A tryptophan on one of the target's helices stands out at this site, its broad ring set among a phenylalanine, a proline and several charged side chains. The target is an ABM domain-containing protein from Porticoccaceae, possibly one domain of a longer chain, and the binder is a nanobody of 120 residues. Every structure and binding outcome here comes from a prediction model, and none has been measured.

Target sequence: MIIRLFKAKIHPGKLNSWEEKVEKFSIPWLKEQEGLLEYYPGKPLSDQSRVYSMLSLWESIEVLKKAVGEDWEQVVLLEDEASLVEEASVEHFEFFGAPPAWLDSEA

Starting nanobody: DVQLVESGGGLVQPGGSLRLSCAASGDTSGINVMGWYRQAPGKQRELVATIFSKGTTYYADSVKGRFTISRDNAKNTVYLQMNSLRPEDTAVYYCNALDYRGFRFLADYWGQGTLVTVSS

Predicted complex (target, then binder):
């Protein structure tokens, strides 16, 4: 299982626009992806940080590549997203430890 | 490249119905989101409805319960069924198609628009 951590720092004054984009596009798209196990959208605890996250859990690198493309390890922002985002990062981790019981019930 | 052709616009009385169609042609292999936007005179273009490749939908609050988006994958066509039409639905309706991959648009295509007028 693969953990994907996406983080984006949003330009001042663009926070509501970013939240709308996550709700209207990112979450509906995630729900359609084969091999997505879980997703957890995060917003900053303080507006001063302006950093949002998307933590997702995937069955394998293969399914992740199928969803986001062959450049899955890179941050790729489109023109519309780049106008909202000051900076972004993506990191990947192998799931370490025993699976939670709720993952076993979905297998 | 992708071409989008809208049809089905016209004049209708309040409470009436229309069905818009948007046919996609060309290299549609990456297109996974299609939808409808509208623009009334003097207003900004606004999202009406979207449909994702596996049938997940989104609707603007102003059209929920009255409009239905659907997709015919064999024809690469999306439809907007508009029921209980109101004068405030009067706008040019634009079809949109996207290659969307989580925070990444590979492509963004627009149709020419079709006029919907709701008037007595």
């Amino acid at each position: 299982m693969i953990i994907r951590l996406f983080k984006a720092k949003i330009h001042p004054g663009k926070l509501n626009s970013w939240e709308e984009k996550v709700e209207k596009f990112s979450i509906p798209w995630l729900k359609e992806q084969e091999g997505l196990l879980e997703y957890y959208p995060g917003k900053p605890l303080s507006d001063q940080s302006r950093v949002y996250s998307m933590l997702s859990l995937w069955e394998s690198i293969e399914v992740l590549k199928k969803a986001v493309g062959e450049d899955w390890e890179q941050v790729v922002l489109l023109e519309d997203e780049a106008s909202l985002v000051e900076e972004a990062s993506v990191e990947h981790f192998e799931f370490f430890g025993a699976p939670p019981a709720w993952l076993d019930s979905e297998a | 490249d992708v071409q989008l052709v809208e049809s089905g616009g016209g004049l209708v009385q309040p409470g009436g119905s229309l069905r818009l169609s948007c046919a996609a042609s060309g290299d549609t292999s990456g297109i996974n989101v299609m939808g409808w936007y509208r623009q009334a005179p003097g207003k900004q273009r606004e999202l009406v409805a979207t449909i994702f490749s596996k049938g997940t939908t989104y609707y603007a609050d102003s059209v929920k319960g009255r409009f239905t988006i659907s997709r015919d994958n064999a024809k690469n066509t999306v439809y907007l069924q508009m029921n209980s039409l109101r004068p405030e639905d009067t706008a040019v309706y634009y079809c949109n198609a996207l290659d969307y991959r989580g925070f990444r648009f590979l492509a963004d295509y627009w149709g020419q628009g079709t006029l919907v007028t709701v008037s007595s």

Numbering runs sequentially along each chain, following no antibody scheme. In the starting design, the nanobody's CDR2 gathers around the target's Glu32, while CDR3 reaches from that tryptophan, Trp29, across to the target's Phe6 and Leu78. Each mutant is made from the current lead, initially this design, and compared with it. Replacements are always in the nanobody.

The first mutant changes Arg101 to Glu in CDR3, and predicted affinity falls. The arginine lies against the target's Val68, whereas the mutant cannot be placed reliably on the target. The target's Glu70 and Asp71 are close by, so an added negative charge may be repelled.

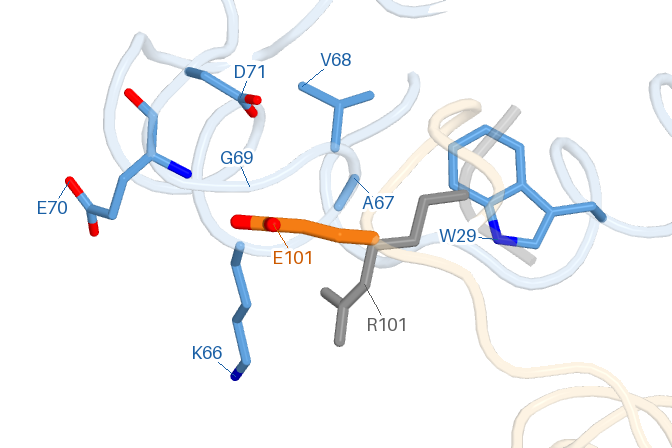
Arg101 to Glu, laid onto the earlier design's pose near the target's Val68, Glu70 and Asp71, with the old side chain gray, the new one orange and target residues blue. In every panel, a dashed line is a polar contact in that particular model; the text follows the consensus of the predictions, so the two can differ.

Phe103 to Ile, also in CDR3, leaves the score about level. The phenyl ring touches the target's Phe6, Trp18, Val22, Ser26 and Met54, and isoleucine keeps only Phe6. The contacts do not explain why that loss costs so little. The current lead stays.

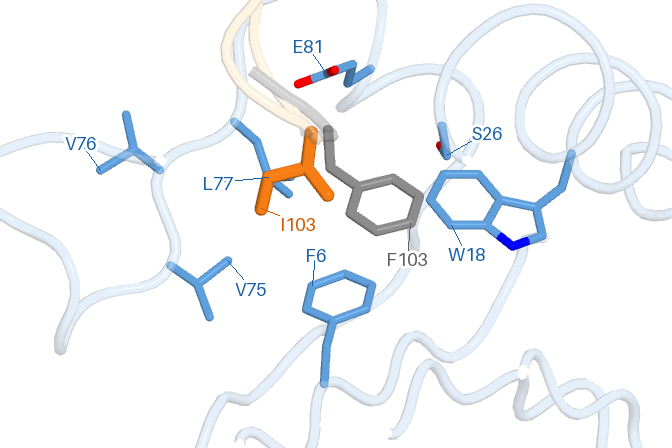
Phe103 to Ile, with the target's Phe6, Trp18 and Ser26.

Combining Phe52 to Met with Phe103 to Trp gives a mutant that is inferior by the score. In CDR2, Phe52 rests on the target's Phe25, Pro28, Trp29 and Glu32. Methionine gives up that flat ring, while tryptophan needs more room at 103. No dependable complex emerges, and either replacement could be responsible.

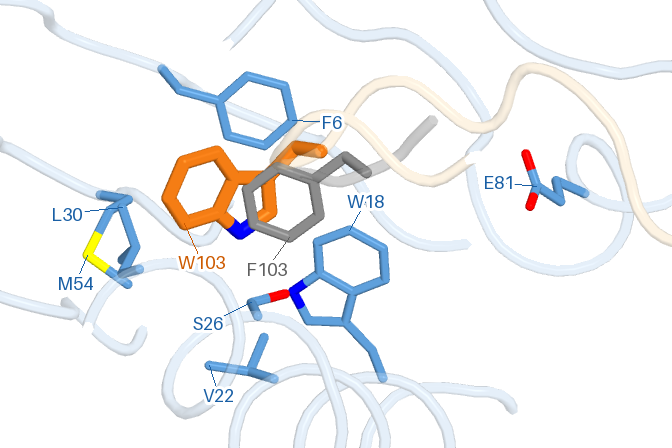
Phe103 to Trp, among the target's Phe6, Trp18, Val22 and Met54.

With Arg101 to Lys, predicted affinity is essentially unchanged. Lysine meets the target's Val68 as arginine does. Set beside the glutamate result, this suggests that a long, positive side chain serves here and the guanidinium group is dispensable. Arginine is retained.

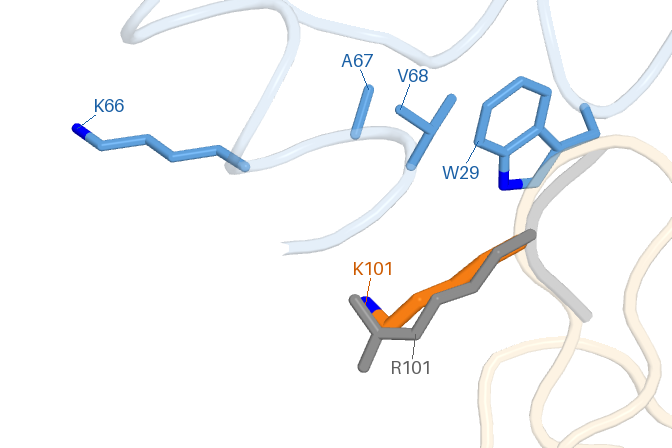
Arg101 to Lys, beside the target's Val68 and Trp29.

Tyr100 to Met together with Leu106 to Asp lowers predicted affinity. Tyr100 contacts the target's Phe25, Ser26 and Trp29, hydrogen bonding to Ser26 and, through its backbone, to Trp29. Leu106 only grazes the target's Leu78. The mutant's position is uncertain; losing the ring seems the likelier cause, but the new charge is not tested separately.

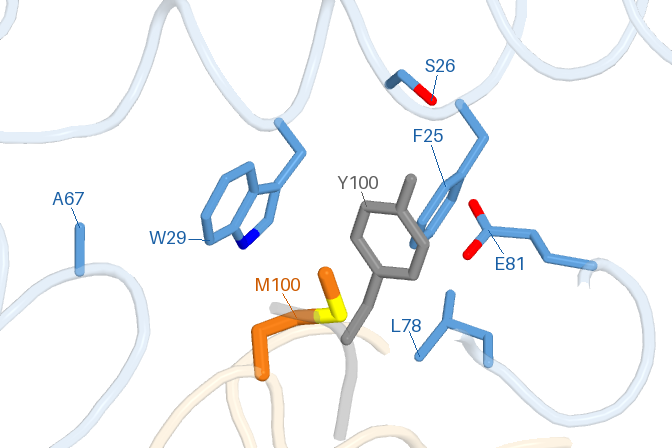
Tyr100 to Met, with the target's Phe25, Ser26 and Trp29.

Phe52 to Arg is inferior by the score, and the model finds no convincing way to dock it. Although arginine could in principle pair with the target's Glu32, it probably makes a poor cover for the nonpolar surface of Phe25, Pro28 and Trp29.

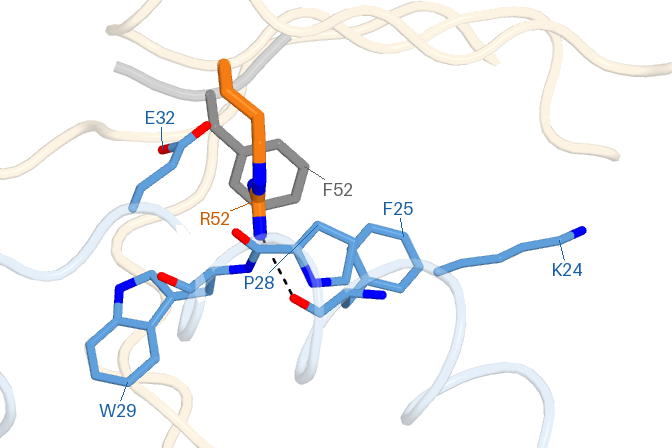
Phe52 to Arg, facing the target's Phe25, Pro28, Trp29 and Glu32.

When Thr56 to Val accompanies Arg104 to Trp, predicted affinity falls. Thr56 touches the target's Pro28 and hydrogen bonds to Glu32 through both backbone and side chain; valine has its shape but no hydroxyl. Arg104 forms a salt bridge with the target's Asp71, touches Val76 and makes a backbone hydrogen bond to Glu81. Polar groups thus go from both loops at once, and the binding mode is left unresolved.

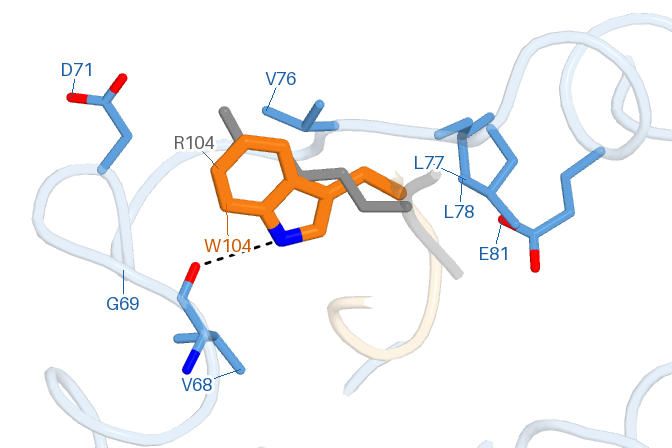
Arg104 to Trp, near the target's Asp71, Val76 and Glu81.

The next mutant carries Asn32 to His, Thr56 to Leu and Arg104 to Tyr, and it is inferior by the score. The nanobody's Asn32, in CDR1, just brushes the target's Trp29. The other replacements again remove the threonine hydroxyl and the arginine charge. Without a trustworthy complex, their effects cannot be disentangled.

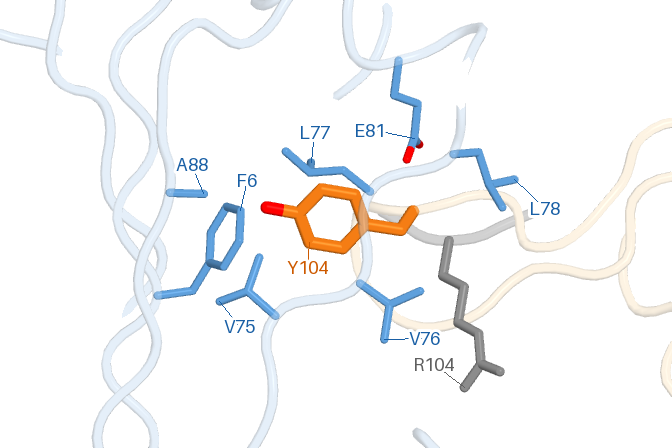
Arg104 to Tyr, near the target's Val76, Leu78 and Glu81.

Pairing Phe103 to Arg with Leu106 to Val brings predicted affinity down, again without a settled placement. Valine merely shortens a side chain at the edge of the interface. A charge directed at the target's Phe6 and Trp18 is the more plausible trouble, though that remains an inference.

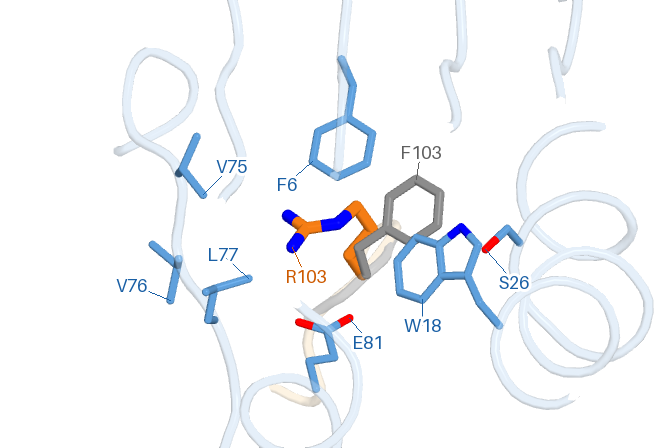
Phe103 to Arg, with the target's Phe6, Trp18 and Leu77.

With Arg104 to His, predicted affinity rises sharply, and this becomes the current lead. The Asp71 salt bridge and Val76 contact disappear; histidine instead lies against the target's Leu78 and Glu81 and hydrogen bonds to the latter. Its neighbours adjust too. Tyr100 reaches the target's Lys21, Arg101 trades Val68 for Trp29, the Gly102 backbone bonds to Ser26, and Phe105 leaves Leu78. A compact, polar ring apparently lets the whole loop seat better, outweighing the lost ion pair.

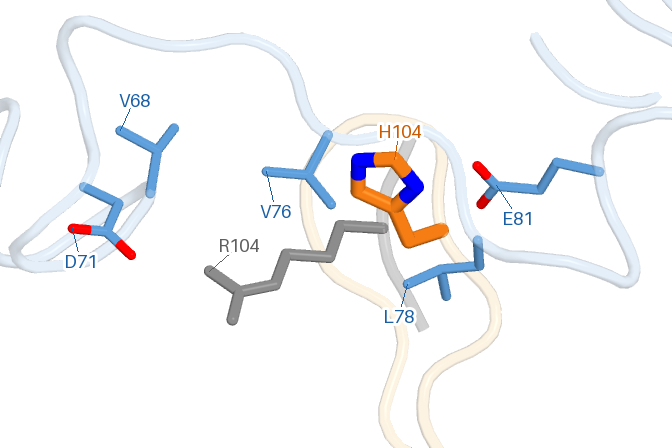
Arg104 to His, with the target's Asp71, Val76, Leu78 and Glu81.

Thr28 to Ile plus Tyr100 to Phe is superior by the score, and both are carried forward. The nanobody's residue 28, in CDR1, makes no lasting target contact in either form. Phe100 keeps the tyrosine's contacts with the target's Lys21, Phe25, Ser26 and Trp29, giving up only the hydrogen bond to Ser26. The hydroxyl therefore looks expendable, although neither replacement can be credited alone.

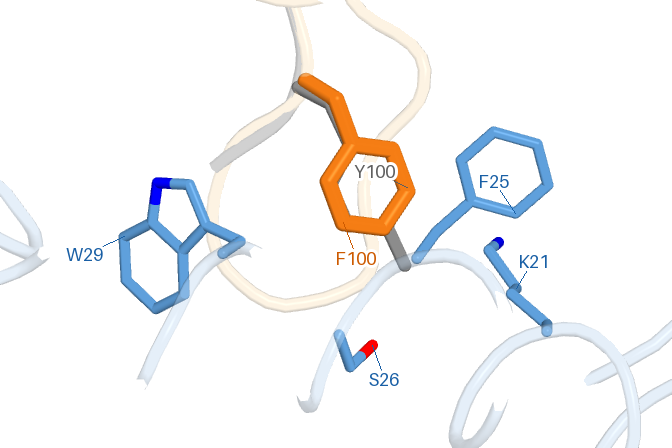
Tyr100 to Phe, against the target's Lys21, Phe25, Ser26 and Trp29.

Tyr58 to Phe, in CDR2, makes no appreciable difference to the score. Either ring lies along the target's Lys24, so the hydroxyl seems to add little. The current lead keeps its tyrosine.

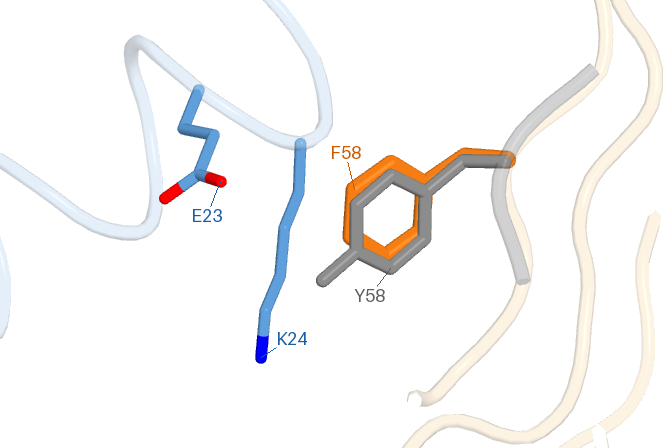
Tyr58 to Phe, next to the target's Glu23 and Lys24.

A mutant with Thr56 to Ile, Phe100 to Tyr and His104 to Arg is far inferior by the score, and its placement is unreliable. Undoing the histidine would be expected to cost a good deal by itself, given its fit against the target's Leu78 and Glu81. Isoleucine also removes the hydroxyl that bonds to Glu32, but its share of the loss is unknown.

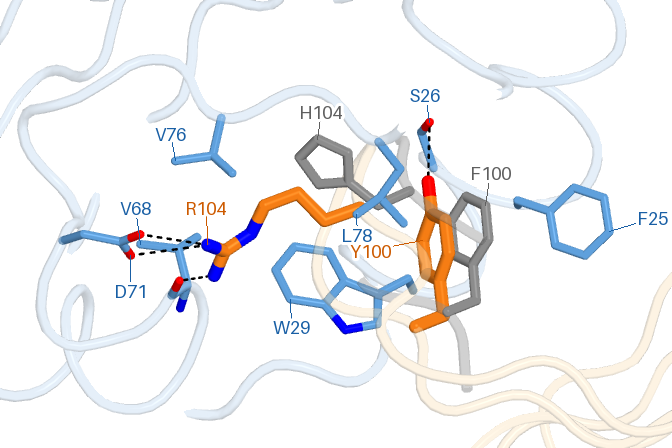
Phe100 to Tyr and His104 to Arg, with the target's Phe25, Trp29, Asp71 and Leu78.

Phe52 to Leu makes predicted affinity fall steeply. Leucine still touches the target's Pro28, Trp29 and Glu32 but misses Phe25. Ser53 loses its hydrogen bonds to Glu32 and Phe100 leaves Lys21, and new contacts, including the nanobody's Val33 with the target's Phe25, do not compensate. Hydrophobicity alone seems insufficient without the reach of a ring.

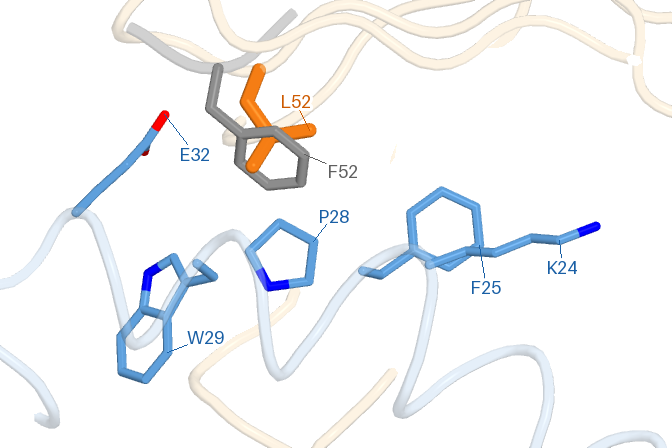
Phe52 to Leu, with the target's Phe25, Pro28, Trp29 and Glu32.

For Phe52 to Glu, the fall in predicted affinity is also large, and no credible complex forms in the model. A carboxylate would sit on the same nonpolar patch and beside the target's Glu32, probably adding repulsion to the loss of the ring.

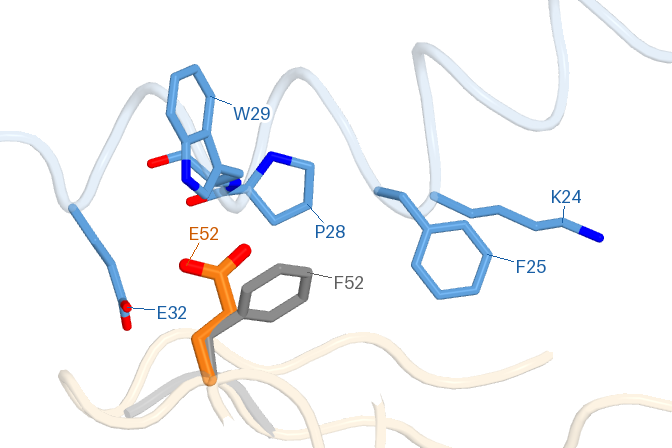
Phe52 to Glu, laid onto the earlier design's pose by the target's Phe25, Trp29 and Glu32.

Phe103 to Gly is inferior by the score. In the current lead this ring touches the target's Phe6, Trp18, Leu77 and Glu81, while its backbone bonds to Lys21. Glycine keeps only that backbone bond, and Gly102 loses its bond to Ser26. Since isoleucine was tolerated earlier, the position probably needs nonpolar bulk more than aromaticity.

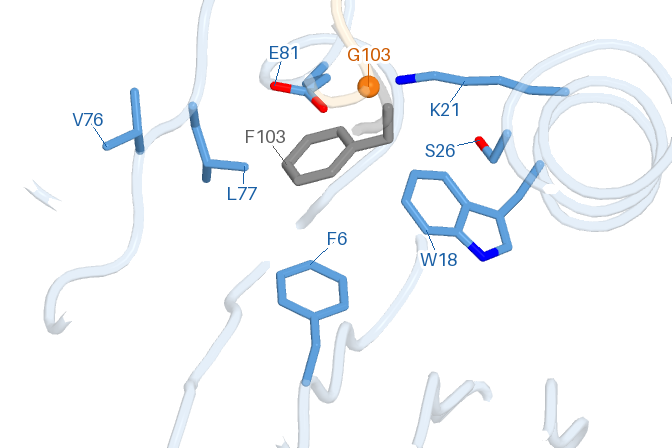
Phe103 to Gly, with the target's Phe6, Trp18, Lys21 and Leu77.

With Phe52 to Trp, Asp99 to Glu and Gly102 to Leu together, predicted affinity rises, and all three enter the current lead. Trp52 covers the same target residues as phenylalanine, and residue 99 has no persistent contact before or after. Leu102 preserves the backbone bond to the target's Ser26 and adds contacts with Trp29 and Val68. Elsewhere, the framework's Leu47 gains the target's Phe25, Thr56 gains Lys31 and Arg101 regains Val68, while Ser53 loses its side-chain bond to Glu32 and Phe100 leaves Lys21. Fuller coverage of the nonpolar surface may explain the gain, but no replacement is isolated.

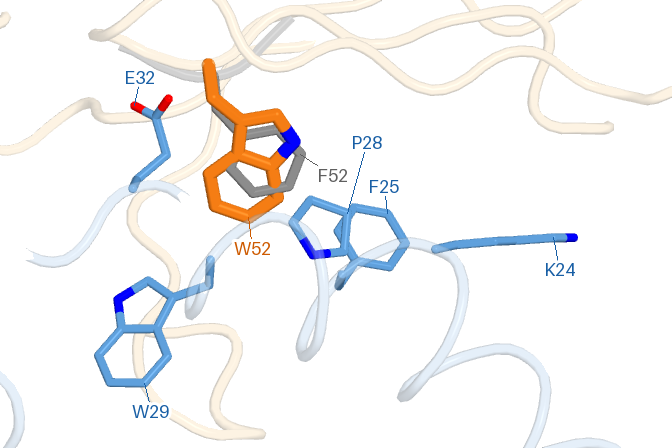
Phe52 to Trp, over the target's Phe25, Pro28, Trp29 and Glu32.

Lys54 to Pro, in CDR2, proves far inferior by the score. Proline still touches the target's Glu32 but loses the lysine's hydrogen bonds to it, as expected in part from its missing backbone NH. Ser53 also loses its backbone bond to Glu32, Trp52 draws away from that glutamate and Leu47 leaves Phe25, although Phe100 recovers Lys21. The turn appears to be distorted.

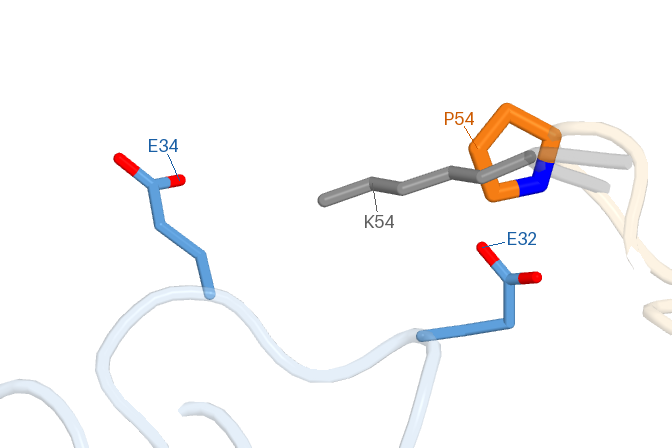
Lys54 to Pro, beside the target's Glu32 and Glu34.

After Phe100 to Thr, predicted affinity falls a long way. Phenylalanine spans the target's Phe25, Ser26 and Trp29, whereas threonine holds no consistent contact. Leu102 and Phe103 make new contacts with Trp29, but Arg101 loses both Trp29 and Val68. A small polar side chain presumably cannot anchor the loop as the ring does.

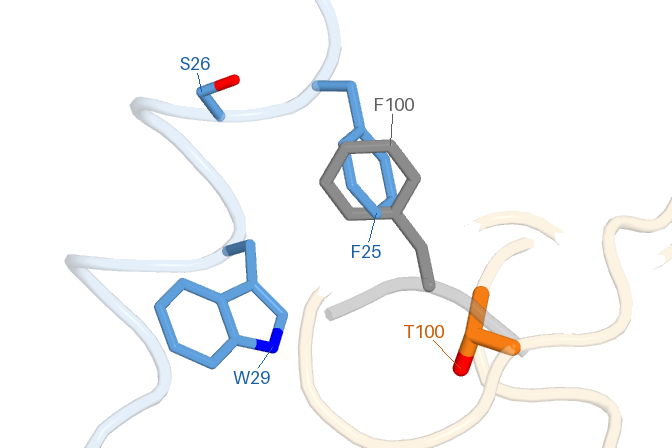
Phe100 to Thr, with the target's Phe25, Ser26 and Trp29.

The best design overall carries Thr28 to Ile, Phe52 to Trp, Asp99 to Glu, Tyr100 to Phe, Gly102 to Leu and Arg104 to His. It is far superior to the start by the score, and its interface is predicted with confidence.

Final nanobody: DVQLVESGGGLVQPGGSLRLSCAASGDISGINVMGWYRQAPGKQRELVATIWSKGTTYYADSVKGRFTISRDNAKNTVYLQMNSLRPEDTAVYYCNALEFRLFHFLADYWGQGTLVTVSS

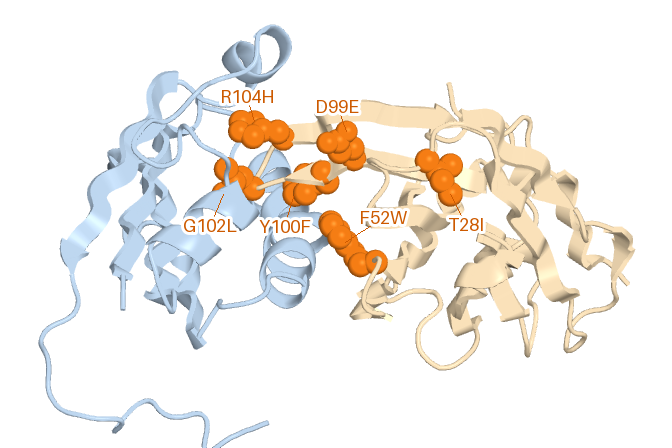
The whole final complex, with the target pale blue, the nanobody pale orange and the side chains that differ from the start as orange spheres.

The predictions favor aromatic rings at nanobody positions 52 and 100, covering the target's Phe25 and Trp29, and a CDR2 turn from 53 to 56 whose backbone can hydrogen bond to the target's Glu32. In CDR3 they favor a long, positive side chain at 101, nonpolar bulk at 103 and, most clearly, histidine at 104 against the target's Leu78 and Glu81. Leucine at 102 and threonine at 56 are worth keeping, though neither position is tested alone. They argue against charged or aliphatic residues at 52, proline at 54, a small polar residue at 100, an acid at 101 and glycine at 103.